# Minibinder variants against a putative pre-16S rRNA nuclease

The target is a putative pre-16S rRNA nuclease from Alphaproteobacteria, possibly a single domain of the full protein. Its site spans largely hydrophobic strands and the neighbouring helices and loops.

Target sequence: MRLLGIDLGDKTVGLSLSDTTWTIASPYQTLARSSDQKAIDDLKKVIQEFSIMAIVMGYPLNMNGSAGPQSQKVVQFSEKLLTNHKIPLLLWDERLSTAAVTRTLITADVSRKKQKKAVDKLAATFILQGVLDSLNF

Starting binder, 68 residues: MKKKKKEKKEELRALLKFARRLLESYEEFLEEYKEKDDPFSADEYERLNEFYKKAFKSALEKAEEVLK

Computed backbone of the complex, before any changes:
């Protein structure tokens, strides 16, 4: 049984997987988000293939802690997931993860375009790792 | 073939840990609304409350599935 981490973008869904001991998160895949239902259907395959026990969803807040349009979209997508897959789901604050990823990529002198793609893949991993550390298994 | 009793215990322990973290997240959400000017609209607050209700229900249903 594994946890699945999700970073929801406008056009993409970044995925990460935990190991079976819930210790380490690793990047897995980026799905297209051509529609929410298509992404939810693709997630069903991942949930089944890896025997996903529960989902960790990144929850984007403005730096002042206020909700914005992106957080509303994340909650709406999460509700569809809960309805379609009946799987436990946790929202996790992205503010702590995104700053660390960006600082790491700037230090490595990664191009701005490659930074954006790398941030999407790594964001799901950092989100999931934050939860794994908090669970103290 | 039925899952071993030990495997079911381990899955339930993991679900309980996840559910405790889910409860802590809900408590943090409620505390945030109490202690500062609320940046969320009433509709956003109610949507998050409904989300947490569904999320806890899904955790309970998953535990029932493991027990079968």

In the starting design, the binder's first helix set Phe18 among target Leu3, Trp22, Ala54, Pro88, Leu89 and Leu90. Its second helix placed Phe51 against target Ser78, Leu82, Leu89 and Leu91.

All structures and effects on binding were computed, not measured. Each variant was made from the running best, initially the starting design, and compared with it.

## A14I and E32K

In our computational screen, A14I with E32K was predicted to weaken binding. Ile14 kept alanine's contact with target Trp22 and added Met53 and Phe137, while Lys32 hydrogen-bonded to the target's Gly65 backbone, which glutamate had only grazed. Binder Phe18, however, lost target Leu3, so the new contacts may have come at the cost of fit nearby.

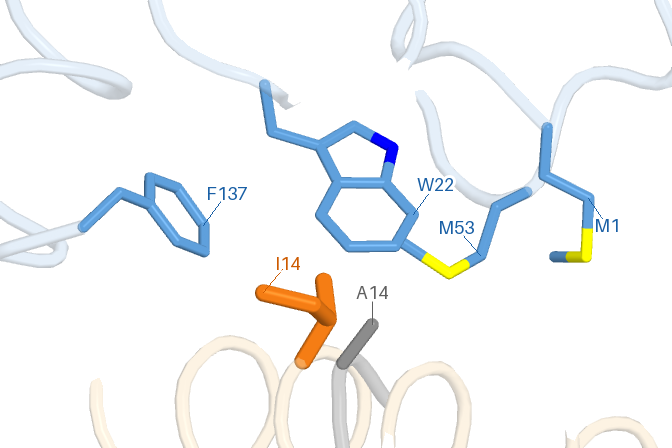
A14I near target Trp22, Met53 and Phe137, with the old side chain gray, the new one orange and target residues blue. These views use one predicted model apiece and draw its polar contacts as dashes; the text counts only contacts that most of the models share.

## L22V and L48F

The L22V and L48F variant looked like a far worse binder in the predictions, with no reliable pose. Leu22 had rested on target Leu90, and Leu48 had skimmed target Tyr59, Val75 and Leu91. Valine may have fallen short, or phenylalanine may have crowded the interface.

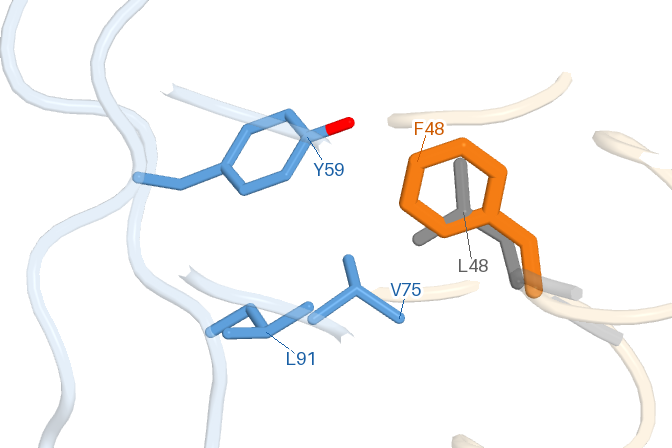
L48F near target Tyr59, Val75 and Leu91.

## E11D and A14L

With E11D and A14L, the modelled binder appeared to bind more tightly. Asp11 still lay against target Met1 and Met53, Leu14 still met target Trp22, and binder Ala55 gained target Leu82. Leucine plausibly covered the tryptophan better than alanine, although neither mutation was tested alone. This became the running best.

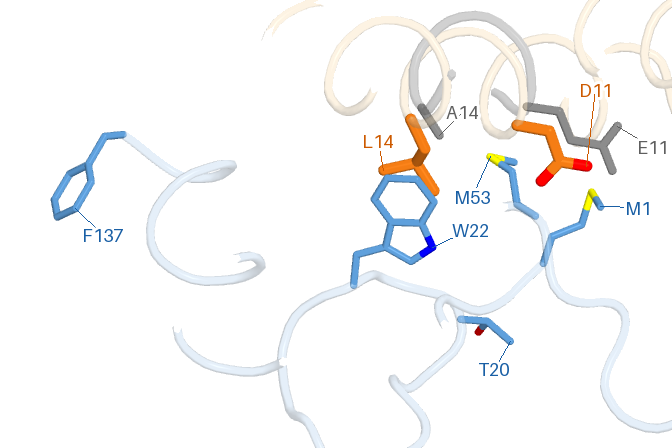
A14L and E11D near target Met1, Trp22 and Met53.

## L14M and F51I

As for L14M with F51I, the binder ended up with about the same predicted binding. Met14 added target Thr21 to Trp22. Ile51 kept target Glu79 and Leu82 and gained Val75, but gave up Ser78, Leu89 and Leu91. Both positions stayed hydrophobic, which may explain the tolerance. The running best was unchanged.

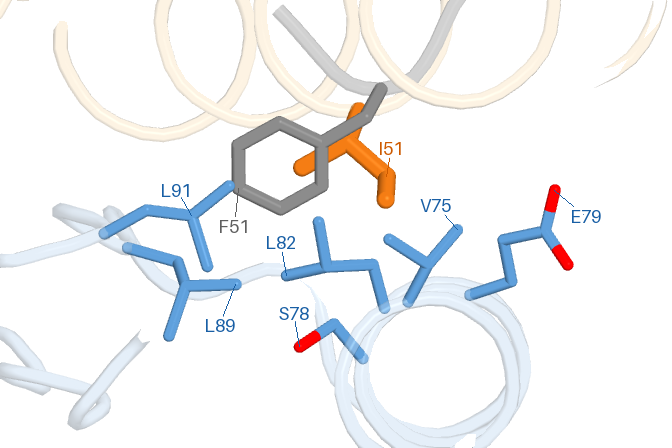
F51I near target Val75, Leu82, Leu89 and Leu91.

## F29Q, S58N and K62M

The binder with F29Q, S58N and K62M was expected to bind more avidly than the running best, and replaced it. Phe29 had made no lasting contact, whereas Gln29 lay against target Tyr59 and hydrogen-bonded to the Leu91 backbone. Ser58 had touched target Ile87 and Pro88; Asn58 added hydrogen bonds to the target backbone at Leu82, His85 and Ile87. Met62 kept lysine's contacts with target Met1, Met53 and Pro88, without bringing a charge to that nonpolar patch. Amides pair well with exposed backbone, a plausible source of the gain, but the three contributions were not separated.

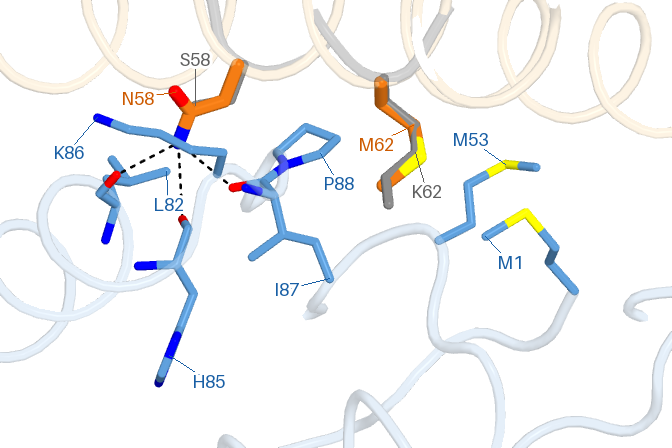
S58N and K62M near target Met53, Leu82, His85, Ile87 and Pro88.

## L14M and F18R

When the binder carried L14M and F18R, its predicted affinity fell sharply and no dependable pose emerged. Leu14 had covered target Trp22, and Phe18 had sat among target Leu3, Trp22, Ala54, Pro88 and Leu90. Since Met14 had been tolerated earlier, a charged arginine in this hydrophobic pocket was the likelier cause.

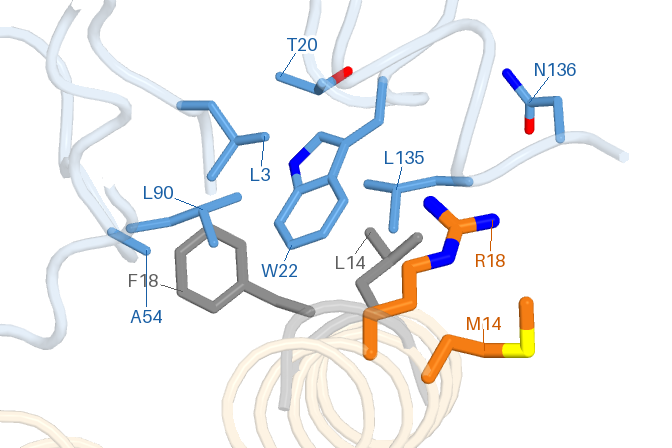
F18R and L14M, laid onto the earlier design's pose, near target Leu3, Trp22, Ala54 and Leu90.

## D11K and L14D

In our screen, D11K with L14D was predicted to weaken binding. Lys11 lost aspartate's hydrogen bond to the target's Met1 backbone and only brushed Met53. Asp14 put a carboxylate against target Trp22 and Met53, probably a poor substitute for leucine. A new salt bridge from binder Glu32 to target Arg95 came with a close approach to the like-charged Asp93.

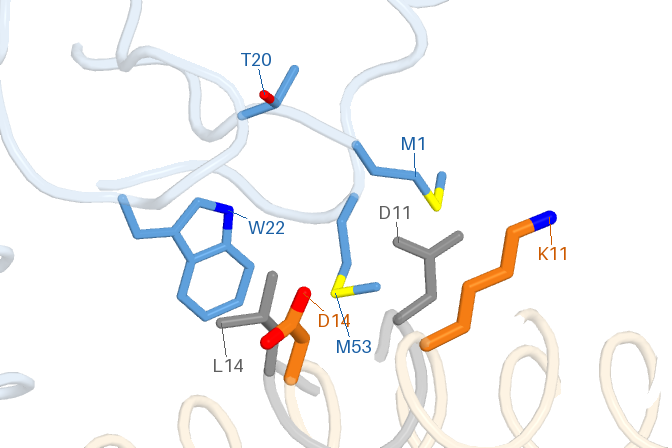
L14D and D11K near target Met1, Trp22 and Met53.

## L14A and R21I

The L14A and R21I variant looked, by prediction, like a worse binder than the running best. Ala14 still touched target Trp22, with less surface to offer. Ile21 kept target Leu135 but exchanged arginine's contact with Trp92 for Leu90 and Ser134. Hydrogen bonds from binder Asp11 to target Met1 and from binder Lys17 to target Asn136 also disappeared. Either mutation could have been responsible.

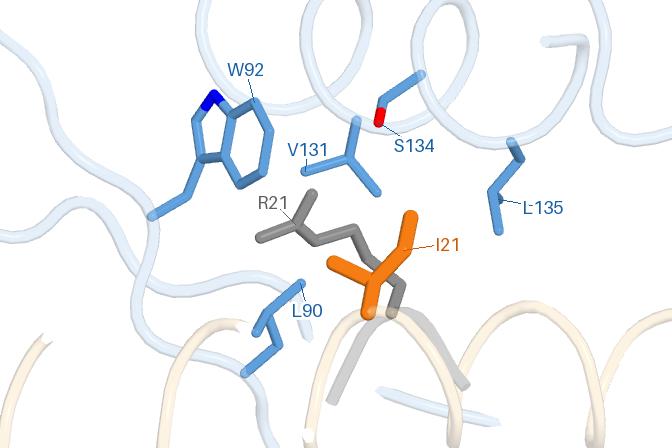
R21I near target Leu90, Trp92, Ser134 and Leu135.

## F18Q, S25V and Y33I

With F18Q, S25V and Y33I, the binder appeared to bind far less tightly in the model, which could not place it with confidence. Glutamine brought a polar group to Phe18's pocket, and isoleucine could not make Tyr33's hydrogen bond to the target's Ala67 backbone. Ser25 had only grazed target Leu90 and Leu91. Losing the phenylalanine was a plausible cause, though not an isolated one.

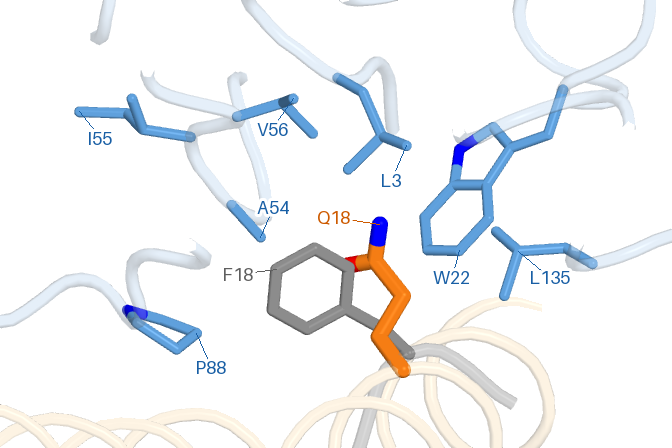
F18Q, laid onto the earlier design's pose, near target Leu3, Trp22, Ala54 and Pro88.

## F18L and Y52I

As for F18L with Y52I, predicted binding ended up much worse, with no convincing pose. Tyr52 had made only glancing contact with target Leu91, though it may have supported the binder's fold. Leucine kept position 18 hydrophobic, so the result suggested that the pocket also needed the ring's size or flat shape.

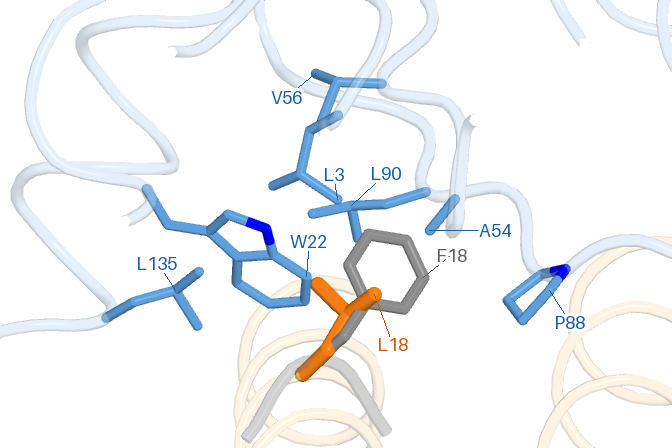
F18L near target Leu3, Trp22, Ala54 and Leu90.

## K17V and M62I

The binder with K17V and M62I was expected to bind about as avidly as the running best, which stayed in place. Val17 gave up lysine's hydrogen bonds to target Leu135 and Asn136 but nestled against Leu135 and Phe137. Ile62 kept target Pro88 and traded Met1 and Met53 for Ile87. Gains and losses may have cancelled.

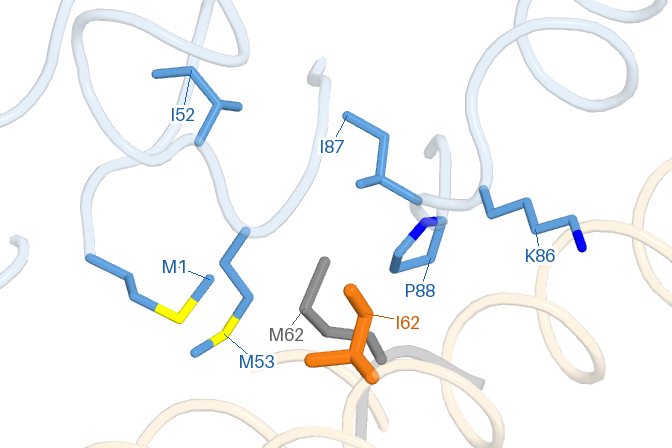
M62I near target Met1, Met53, Ile87 and Pro88.

## L48P and F51Y

When the binder carried L48P and F51Y, its computed affinity dropped steeply and its placement was uncertain. Leu48 had only skimmed the target, but proline there could have disrupted the second helix. Tyrosine also added a hydroxyl where Phe51 had met target Val75, Ser78, Leu82, Leu89 and Leu91, a mostly nonpolar surface.

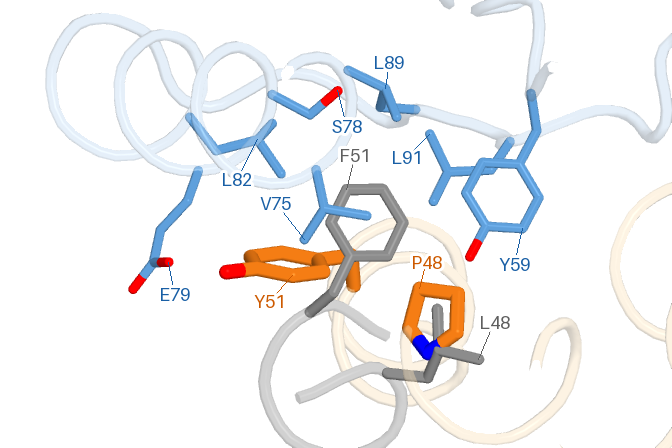
F51Y and L48P near target Val75, Leu82, Leu89 and Leu91.

## E32Q and Y33L

In our screen, E32Q with Y33L was predicted to strengthen binding. Gln32 settled against target Gly65, where glutamate had held no contact, and Leu33 replaced tyrosine's hydrogen bond to target Ala67 with nonpolar packing. Binder Lys36 now hydrogen-bonded to the target's Asn64 backbone and lay along Gly65 and Ser66. Together, the mutations seemed to fit this target loop more closely, and both were carried forward.

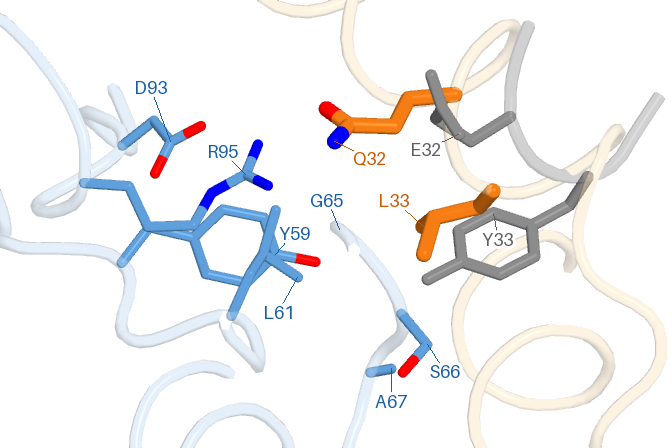
Y33L and E32Q near target Gly65, Ser66 and Ala67.

## S25T and Q32Y

The S25T and Q32Y variant looked like a worse binder in the calculations. Thr25 made firmer contact with target Leu90 than serine had, but binder Arg21 lost that same leucine. Tyr32 did not keep glutamine's contact with target Gly65, and binder Leu33 left target Ala67, suggesting a looser hold on the loop.

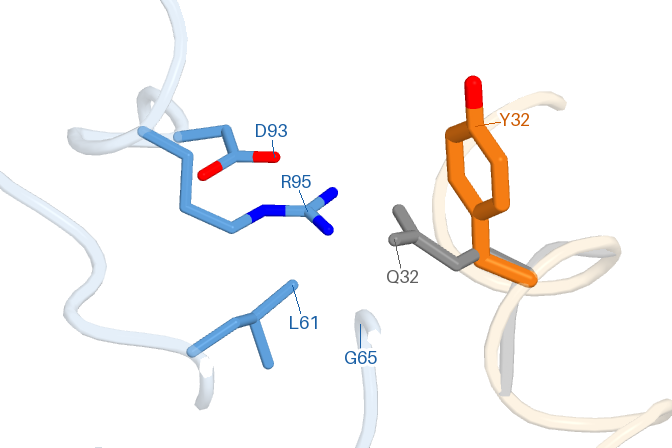
Q32Y near target Leu61, Gly65, Asp93 and Arg95.

## E10K and A59V

With E10K and A59V, the modelled binder appeared to bind about as tightly. Position 10 went from no lasting contact to brushing target Thr20 and Thr21, while Val59 met target Pro88 as alanine had. Binder Lys17 lost its hydrogen bond to target Leu135. Neither mutation was kept.

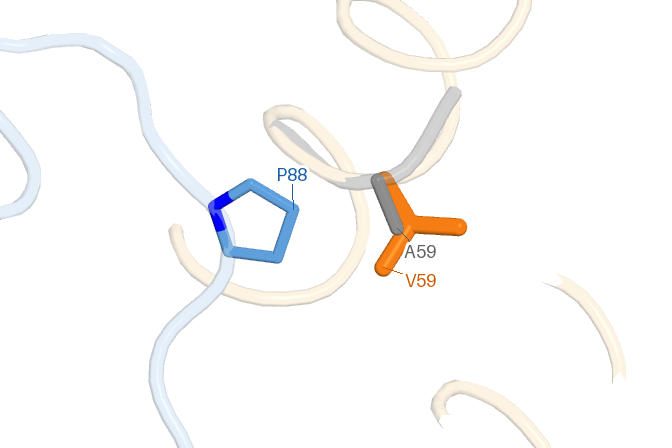
A59V beside target Pro88.

## D11E, L22Y and F40M

As for D11E, L22Y and F40M, the binder ended up with far worse predicted binding. Glu11 still touched target Met1 but lost the hydrogen bond to it and the contact with Met53. Tyr22 added target Leu89 to Leu90, while binder Phe18 lost target Pro88 and binder Arg21 lost Leu90, perhaps through crowding. Met40 kept phenylalanine's partners, target Ala67, Gly68, Pro69 and Gln72. These shifts did not fully explain so large a drop.

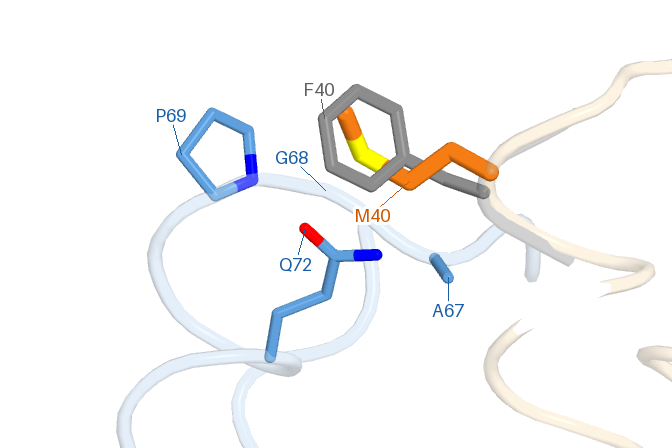
F40M near target Ala67, Gly68, Pro69 and Gln72.

## K36S and S41M

The binder with K36S and S41M was expected to bind less avidly than the running best. Lys36 and Ser41 had hydrogen-bonded to the target backbone at Asn64 and Ala67, respectively, and neither replacement held a contact. Binder Gln32, Leu33 and Phe40 also lost contacts with that loop, suggesting that these interactions supported one another.

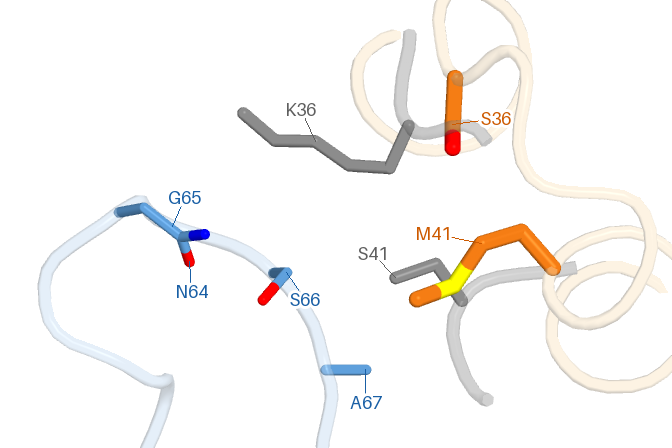
K36S and S41M near target Asn64, Gly65, Ser66 and Ala67.

## L15K and K36E

When the binder carried L15K and K36E, its predicted affinity fell a long way, leaving no trustworthy pose. Lysine put a charge where Leu15 had covered target Met53, and glutamate could not donate Lys36's hydrogen bond to the target's Asn64 backbone. Either could have contributed.

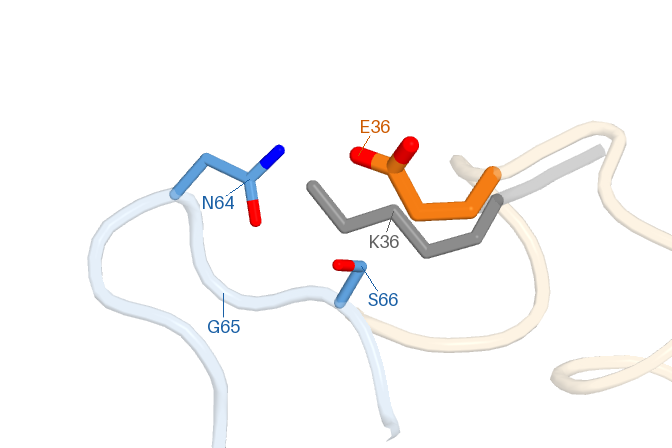
K36E near target Asn64, Gly65 and Ser66.

## K3L and V66I

In our screen, K3L with V66I was predicted to leave binding about unchanged. Neither lysine nor leucine at binder position 3 engaged the target, and Ile66 grazed target Met53 where valine had grazed Met1. Both were peripheral, and neither was kept.

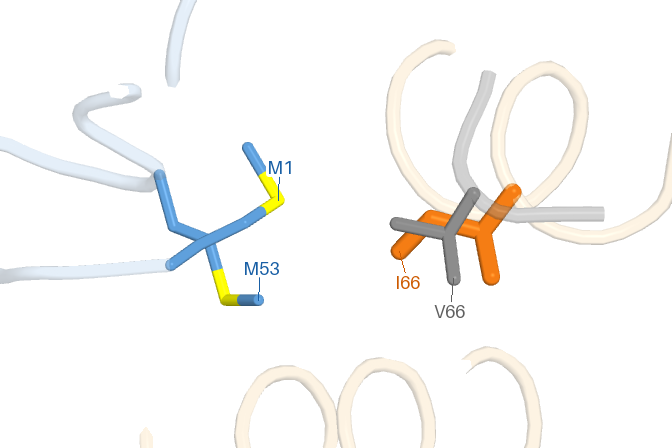
V66I near target Met1 and Met53.

## The best design and what the predictions favor

The best design carried E11D, A14L, F29Q, E32Q, Y33L, S58N and K62M. It was predicted to bind far better than the starting design, with a confidently modelled interface.

Final sequence: MKKKKKEKKEDLRLLLKFARRLLESYEEQLEQLKEKDDPFSADEYERLNEFYKKAFKNALEMAEEVLK

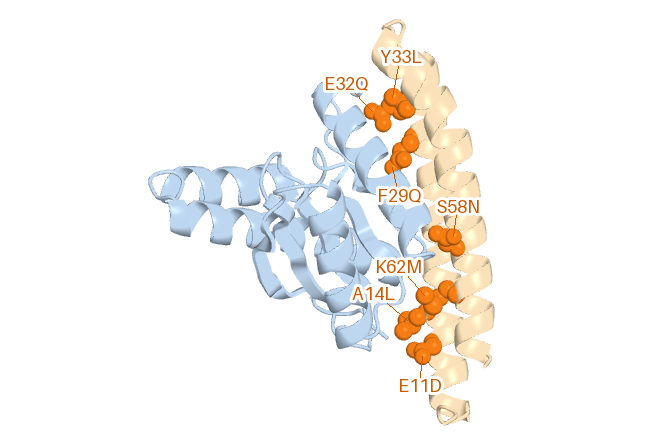
The final complex, with the target pale blue, the binder pale orange and side chains changed from the start as orange spheres.

Mutations always came in groups, so preferences at single positions were inferred. The predictions favored a hydrophobic centre, with binder Phe18 in the pocket beside target Trp22 and Leu90; every variant replacing it lost its pose. Around it, they favored leucine or methionine at binder position 14, leucines at 15, 22 and 48, phenylalanine or isoleucine at 51, and a nonpolar side chain at 62.

At the edges, they favored binder side chains that hydrogen-bond to target backbone: Asp11 to Met1, Gln29 to Leu91, Lys36 to Asn64, Ser41 to Ala67, and Asn58 to Leu82 and Ile87. Binder Gln32, Leu33 and Phe40 packed along the target's Gly65 to Pro69 stretch, and binder Glu44 hydrogen-bonded to target Tyr59, Ser71 and Gln72.

The predictions argued against charges at binder positions 14, 15 and 18, proline within the second helix, aromatic rings at 22, 32 and 48, and mutations that released the target loop around Gly65.